Interviewer: The target is a bacterial apo-citrate lyase phosphoribosyl-dephospho-CoA transferase.

Target sequence: MDNVSPALAANRPITLPELLTSREARSARQSDWLNRHQCSLISLTLVAPGPLKDSLLTRRIFVSAWRALTVLAQQQDWRVLAQEAFPLPTGCEGLMAVDLSAETVKDAALMLEMKHPLGRLWDIDVLDANGRILSRRDVGLAPRRCLLCNRPANLCGRERTHSVDQLLAQMELMLNAAITAP

Starting minibinder: MESERSRFFRRALRALRRHAERFEASPELYGAAVDLVDAMEAGDEDRFYDLYDRALRIIRRAEAREQ

The predicted pose of the binder on its target:
């Protein structure tokens, strides 16, 4: 990830090849960090429907997640070996290398996601030192629910029950509510 | 087993990239690609192979319509 903060153009849709390249790059970064740090890794992304992956909305939601994770690590006195945010045109991503068991990190990250008003919009993955991703099922939790209905999110998305515009509007509403709460 | 799943994933990515060189991806194909990548990253092997087959079928149907 370059460290240059370019003057960002207006939001633009991401093509399929760009999305695929981005996901391969994400995997490569995770492997590189695991090899260098030999510890658990937090990989932060966002729930971002549709091809507009980088927007003011998603950037603000990402900052909320990144700040919350940083605060969590400080409050728990975690030994953080490295952390970096990647403001990519395919969406912001974050990595945090934590010298703690992956299970402990996952439990704390899930608690954070469940309790934070914006936590449903975050996608916090935890990898162990061997690169195994700990799933919600691995810790006994149910799948995520849709933002607009009470069905599992993956089923609702697969059936395209809600438009991209409806989902984005709900995310904006959640963000505005969180900002203006007393 | 990792090697086999990785080979299938690379094959799927190549098919998706070949399609995208000639056509704009439909919302259906775009969503299928995201689902497949998510299953690969989650290590959900059974779901991955089901999604692999689905993605290839969507590509074949889309390309047949463009002929």
């Amino acid at each position: 990830m370059d460290n240059v903060s370019p003057a960002l153009a207006a939001n633009r849709p991401i093509t399929l090849p760009e999305l695929l390249t981005s996901r391969e790059a994400r995997s490569a970064r995770q492997s590189d960090w695991l090899n260098r740090h030999q510890c658990s890794l937090i990989s932060l992304t966002l729930v971002a429907p549709g091809p507009l992956k980088d927007s003011l909305l998603t950037r603000r939601i990402f900052v909320s997640a990144w700040r919350a994770l940083t605060v969590l690590a400080q409050q728990q006195d975690w030994r953080v070996l490295a952390q970096e945010a990647f403001p990519l045109p395919t969406g912001c991503e974050g990595l945090m290398a934590v010298d703690l068991s992956a299970e402990t990190v996952k439990d704390a990250a899930l608690m954070l996601e469940m309790k934070h008003p914006l936590g449903r919009l975050w996608d916090i993955d935890v990898l162990d030192a061997n690169g195994r991703i700990l799933s919600r099922r691995d810790v006994g939790l149910a799948p995520r629910r849709c933002l607009l209905c009470n069905r599992p999110a993956n089923l609702c998305g697969r059936e395209r029950t809600h438009s991209v515009d409806q989902l984005l509007a709900q995310m904006e509403l959640m963000l505005n509510a969180a900002i203006t709460a007393p | 087993m990792e090697s086999e799943r990785s080979r299938f994933f690379r094959r799927a990515l190549r098919a998706l990239r070949r399609h995208a060189e000639r056509f704009e991806a439909s919302p259906e194909l775009y969503g299928a690609a995201v689902d497949l990548v998510d299953a690969m990253e989650a290590g959900d092997e059974d779901r991955f192979y089901d999604l692999y087959d689905r993605a290839l079928r969507i590509i074949r149907r889309a390309e047949a319509r463009e002929q």

Designer: All structures and binding effects here are computed predictions, with no experimental measurements behind them.

Interviewer: The first step changes the binder's leucine 13 to isoleucine, glutamate 28 to methionine and glutamate 41 to isoleucine. Does it stick better?

Designer: No, predicted binding worsens. Neither version has a reliable placement on the target, so there are no contacts to compare. The start remains the running best.

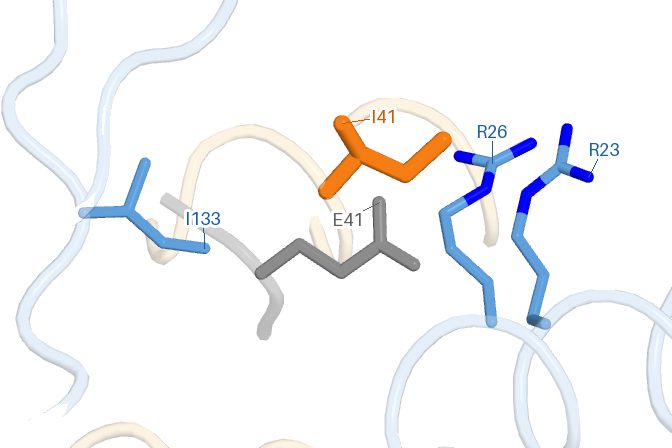
Glutamate 41 to isoleucine near target Arg23, Arg26 and Ile133, with the old side chain gray, the new one orange and the target's residues blue. These views use one predicted model apiece and draw its polar contacts as dashes; the text counts only contacts that most of the models share.

Interviewer: Would arginine 17 to methionine, valine 34 to isoleucine and aspartate 38 to glutamine bind less well than the running best?

Designer: Yes, less well in the model. Two charges go and a little bulk arrives in helix 2, but the placement stays uncertain and no single mutation can be blamed.

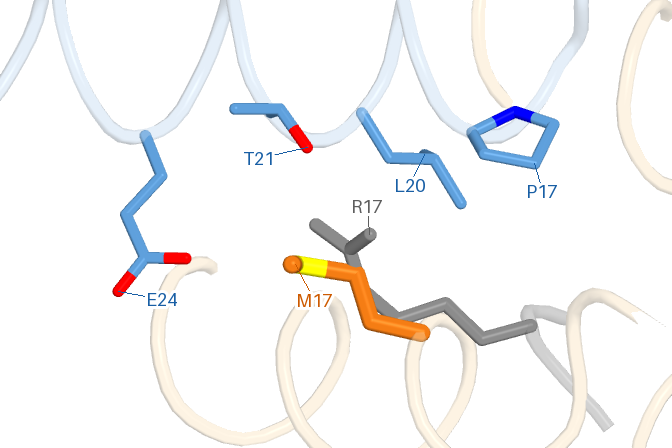
Arginine 17 to methionine, with target Pro17, Leu20, Thr21 and Glu24.

Interviewer: Can glutamate 41 to arginine, in helix 2, be regarded as beneficial?

Designer: No, it is predicted to be detrimental. It reverses a charge, but without a dependable pose I cannot say what that charge meets.

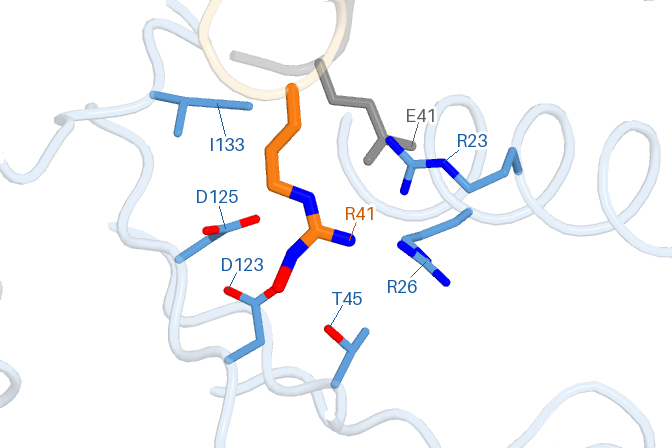
Glutamate 41 to arginine, with target Arg23, Arg26, Asp123 and Asp125.

Interviewer: Does arginine 17 to asparagine, in helix 1, improve binding?

Designer: No, predicted binding stays roughly where it was. The shorter, neutral side chain leaves the pose unresolved and is not kept.

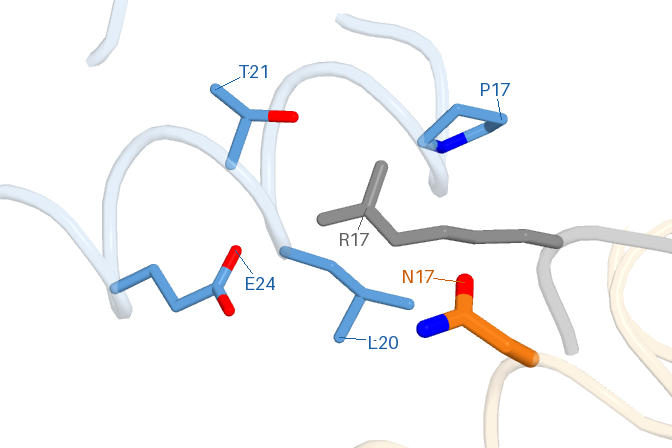
Arginine 17 to asparagine, with target Pro17, Leu20, Thr21 and Glu24.

Interviewer: Would arginine 17 to serine weaken binding?

Designer: Yes, in the prediction, again without a settled pose. Asparagine also removes the charge and is tolerated, so charge alone seems not to explain it.

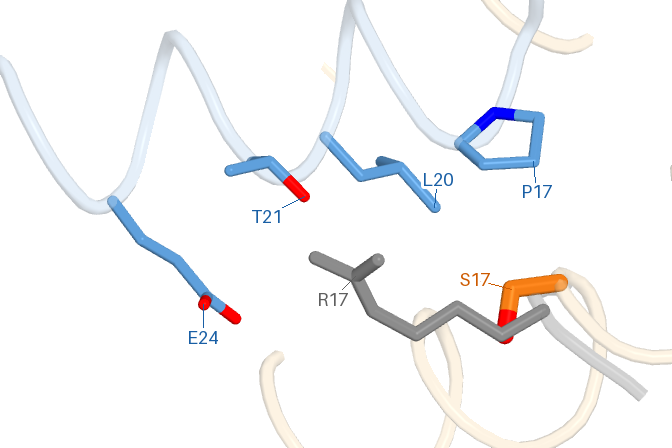
Arginine 17 to serine, with target Pro17, Leu20, Thr21 and Glu24.

Interviewer: Are alanine 20 to methionine, leucine 29 to valine and arginine 47 to proline helpful together?

Designer: No, they are computed to be detrimental, and the placement remains unclear. Proline could disturb helix 3, but that is a guess. The start is still the running best.

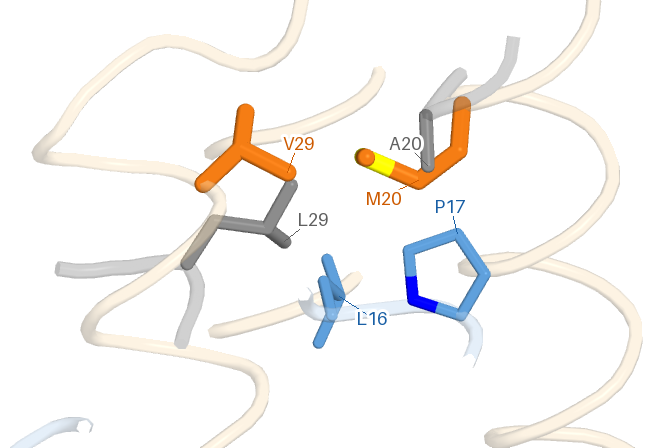
Alanine 20 to methionine and leucine 29 to valine, with target Leu16 and Pro17.

Interviewer: Does valine 34 to alanine, in helix 2, make the binder stick better?

Designer: Yes, predicted binding improves greatly, and this becomes the running best. A credible pose appears, although Ala34 makes no consistent target contact. A smaller side chain may let the helix settle closer, or simply favor helix formation; the contacts do not tell us.

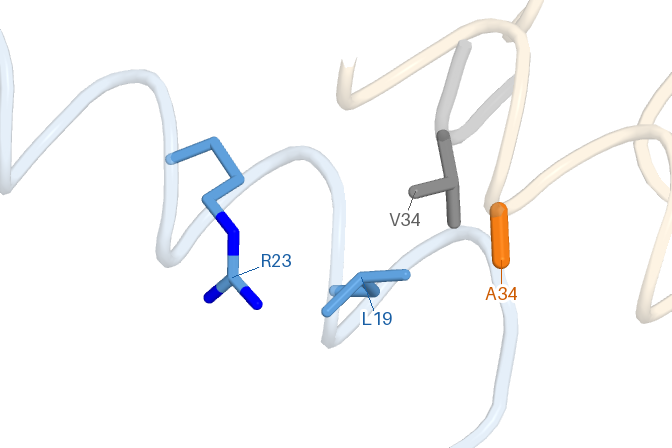
Valine 34 to alanine, with target Leu19 and Arg23.

Interviewer: The binder's Glu4, in helix 1, has no lasting target contact. Would glutamate 4 to arginine bind less well?

Designer: Yes, far less well by prediction, and the pose becomes unreliable again. Contacts do not explain this. A positive charge near the start of an arginine-rich helix may destabilize it.

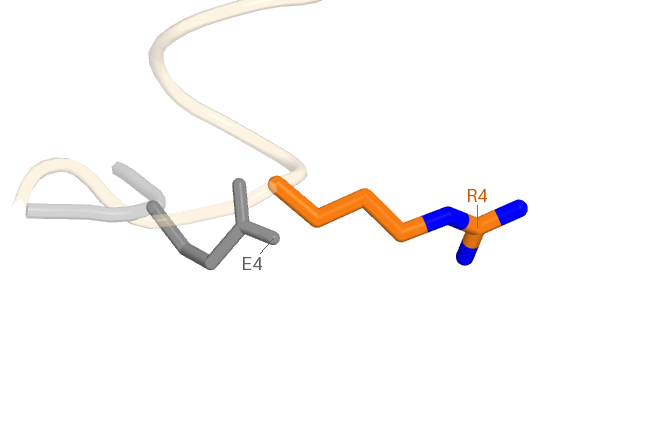
Glutamate 4 to arginine, with no target residue close enough to draw.

Interviewer: What about phenylalanine 9 to isoleucine, phenylalanine 23 to methionine and tyrosine 30 to phenylalanine? Phe9 rests against target Glu24 and Ser27, and Phe23 against target Leu16. Tyr30 touches target Pro51 and hydrogen-bonds to the target's Ile14 backbone. Is the set beneficial?

Designer: No, it is predicted to be highly detrimental, leaving no trustworthy pose. Losing two aromatic rings and a hydroxyl may remove too much support at once, though I cannot separate their effects.

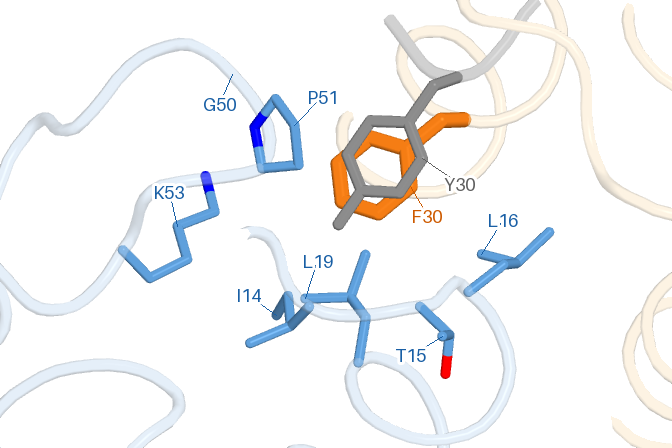
Tyrosine 30 to phenylalanine, with target Ile14, Leu16, Leu19 and Pro51.

Interviewer: Now take tyrosine 30 to phenylalanine with glutamate 41 to alanine and alanine 42 to lysine. Tyr30 has those same contacts, Glu41 forms salt bridges with target Arg23 and Arg26, and Ala42 has no regular partner. Does binding improve?

Designer: Yes, in the model it does, and all three join Ala34 in the running best. The pose shifts. Phe30 nestles among target Ile14, Thr15, Leu16, Leu19, Gly50, Pro51 and Lys53. Ala41 only grazes target Ile133, while Lys42 forms salt bridges with target Asp123 and Asp125.

In the new pose, binder Leu16 and Ala25 reach target Leu16, and binder Arg17 hydrogen-bonds to target Thr21. Binder Leu13, Phe23 and Glu24 each lose a contact. A ring without a hydroxyl plausibly suits that largely nonpolar pocket, and lysine suits the acidic pair. Still, Phe30 also appears in the previous step, so context matters and no mutation earns sole credit.

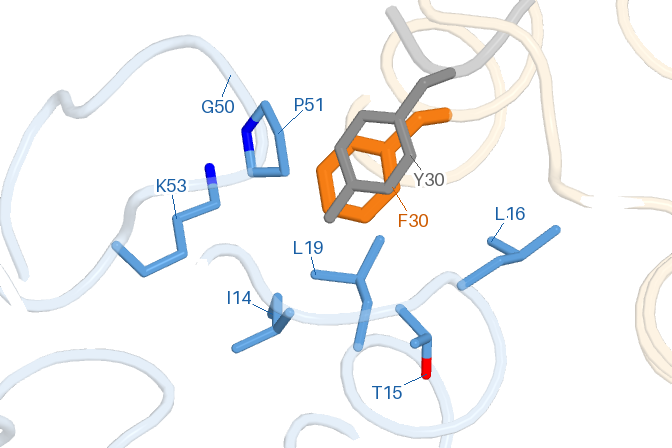
Tyrosine 30 to phenylalanine, with target Ile14, Thr15, Leu16, Leu19, Gly50, Pro51 and Lys53.

Interviewer: Binder Arg54, in helix 3, lies against target Arg158 and hydrogen-bonds to its backbone. Would arginine 54 to alanine bind less well?

Designer: Yes, that is the prediction. Alanine still touches Arg158 but cannot supply the hydrogen bond, a likely cost. Helix 1 also trades contacts: Phe9 and Leu13 gain some, while the binder's Leu16, Arg17 and Ala20 lose some.

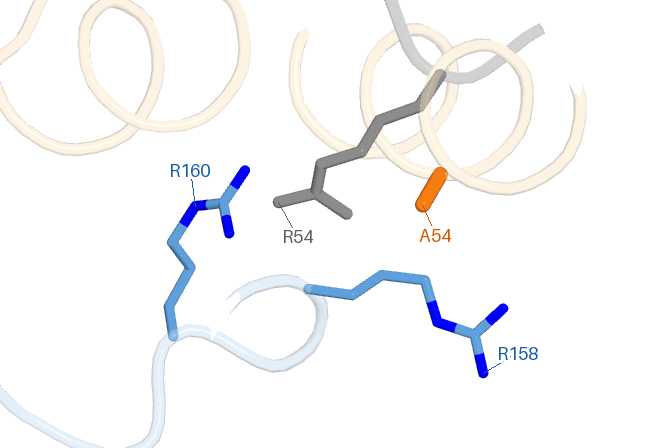
Arginine 54 to alanine, with target Arg158 and Arg160.

Interviewer: Can arginine 22 to lysine, tyrosine 49 to glutamate and arginine 61 to glutamate help? None of the old residues steadily touches the target.

Designer: No, the computed effect is severely detrimental. The new residues also lack steady contacts, yet binder Arg54 loses its hold on target Arg158. Two new acidic residues in helix 3 may alter that helix's stability or position.

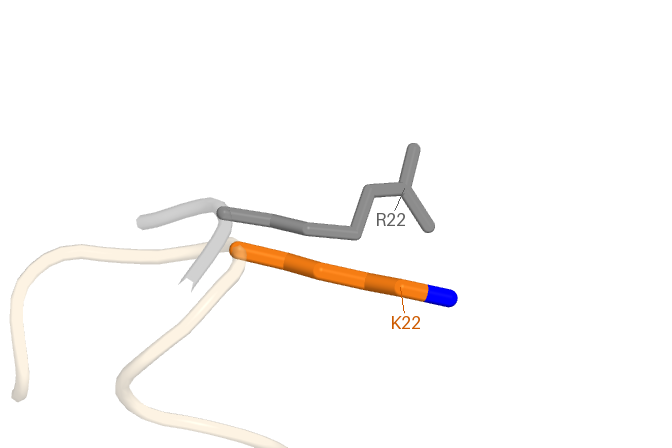
Arginine 22 to lysine, with no target residue close enough to draw.

Interviewer: Consider leucine 16 to isoleucine, arginine 17 to isoleucine and phenylalanine 30 to tyrosine. Binder Leu16 touches target Leu16 and Leu20. Arg17 lies against target Leu20, hydrogen-bonds to Thr21 and pairs with Glu24, while Phe30 fills its pocket. Does this stick better?

Designer: No, predicted binding is far worse, and the pose moves. Ile16 loses steady contact, and Ile17 touches target Leu16, Pro17 and Leu20 without any polar bonds. Tyr30 regains the hydrogen bond to the target's Ile14 backbone but sits against less of the pocket. Binder Ala20, Ala25 and Leu29 lose contacts too. New ones, including a salt bridge from binder Arg14 to target Glu24, apparently fail to compensate.

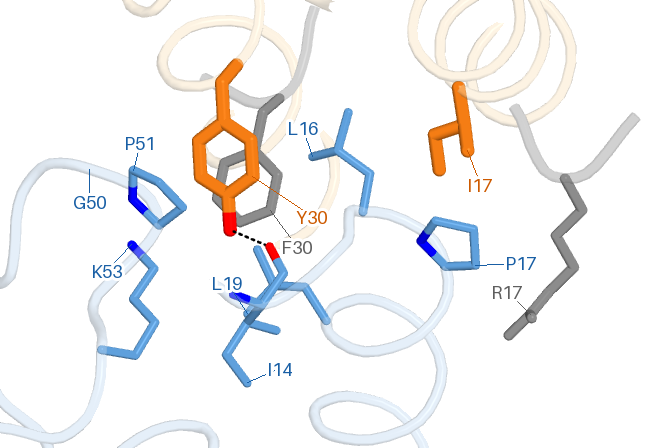
Phenylalanine 30 to tyrosine and arginine 17 to isoleucine, with target Ile14, Leu16, Pro17 and Pro51.

Interviewer: Would arginine 17 to tyrosine, glutamate 28 to aspartate and leucine 29 to isoleucine weaken binding? Arg17 has the contacts just described, Glu28 leans on target Arg160, and Leu29 on target Leu16.

Designer: Yes, the predicted loss is large. Tyr17 touches target Pro17 and Leu20 and keeps the Thr21 hydrogen bond, but loses the salt bridge. Asp28 and Ile29 only brush their partners. Binder Phe30 also lets go of target Thr15, and binder Arg47 of target Asn154. Lost charge, shorter reach and altered branching may all contribute.

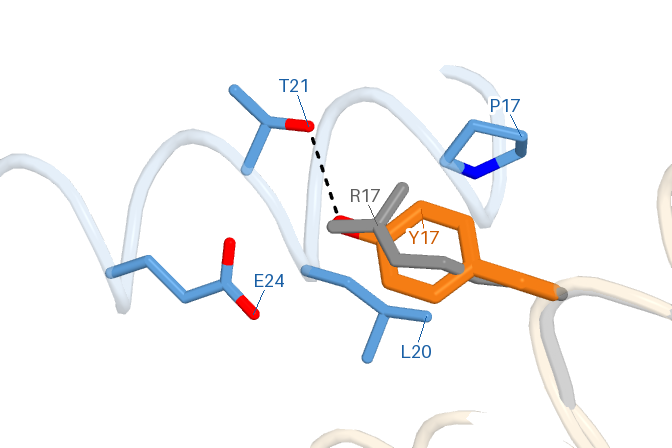
Arginine 17 to tyrosine, with target Pro17, Leu20, Thr21 and Glu24.

Interviewer: Is glutamate 21 to alanine beneficial? Glu21, in helix 1, has no persistent target contact.

Designer: No, it is predicted to be detrimental. Ala21 has none either, but binder Leu16 slips from target Leu16, and binder Arg17 from target Leu20 and Thr21, despite gains at binder Phe9 and Leu13. Glu21 may help position its neighbors, though the contacts show no direct cause.

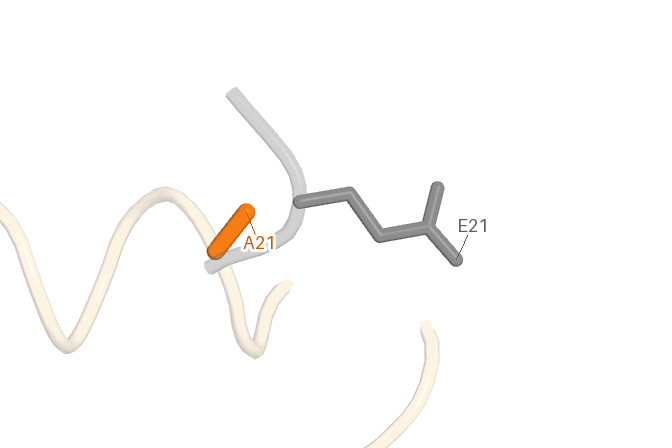
Glutamate 21 to alanine, with the old binder laid onto the new pose and no target residue close enough to draw.

Interviewer: Which design is best overall?

Designer: The one carrying valine 34 to alanine, tyrosine 30 to phenylalanine, glutamate 41 to alanine and alanine 42 to lysine. It is predicted to bind far better than the start, with a confidently modelled interface.

Final sequence: MESERSRFFRRALRALRRHAERFEASPELFGAAADLVDAMAKGDEDRFYDLYDRALRIIRRAEAREQ

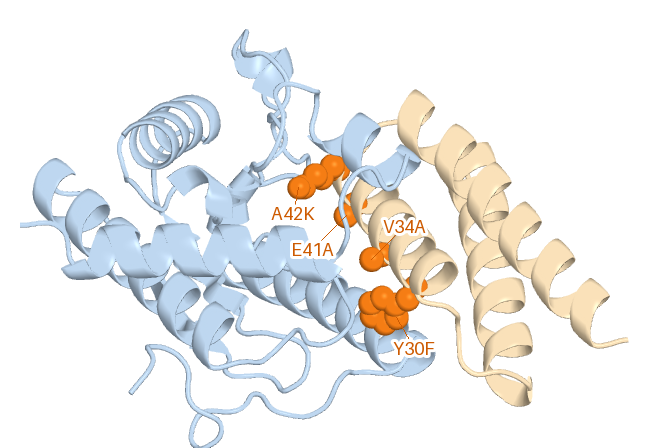
The whole final complex, with the target pale blue, the binder pale orange and side chains that differ from the start as orange spheres.

Interviewer: What does this target want from a binder?

Designer: The predictions favor a nonpolar center. Binder Phe30 occupies the pocket around target Leu19 and Pro51, while binder Leu13, Leu16, Ala20, Ala25 and Leu29 cover target Leu16, Pro17 and Leu20. Position 34 does best small, the one gain traced to a single mutation.

Around that center, they favor mostly long, charged side chains: binder Arg17 for target Thr21 and Glu24, Lys42 for the two aspartates, Glu28 for Arg160, and Asp50 and Arg54 for Arg158. Binder Val37 and Arg47 add packing against target Arg23 and Asn154. Binder Asp38 remains near the like-charged target Asp123, a possible liability.

They argue against shortening Arg54 and, less firmly because those mutations come in groups, against isoleucine at 16 or 29 and losing the charge at 17 in this pose. Residues without target contacts also need care, since replacing binder Glu4 or Glu21 costs predicted binding.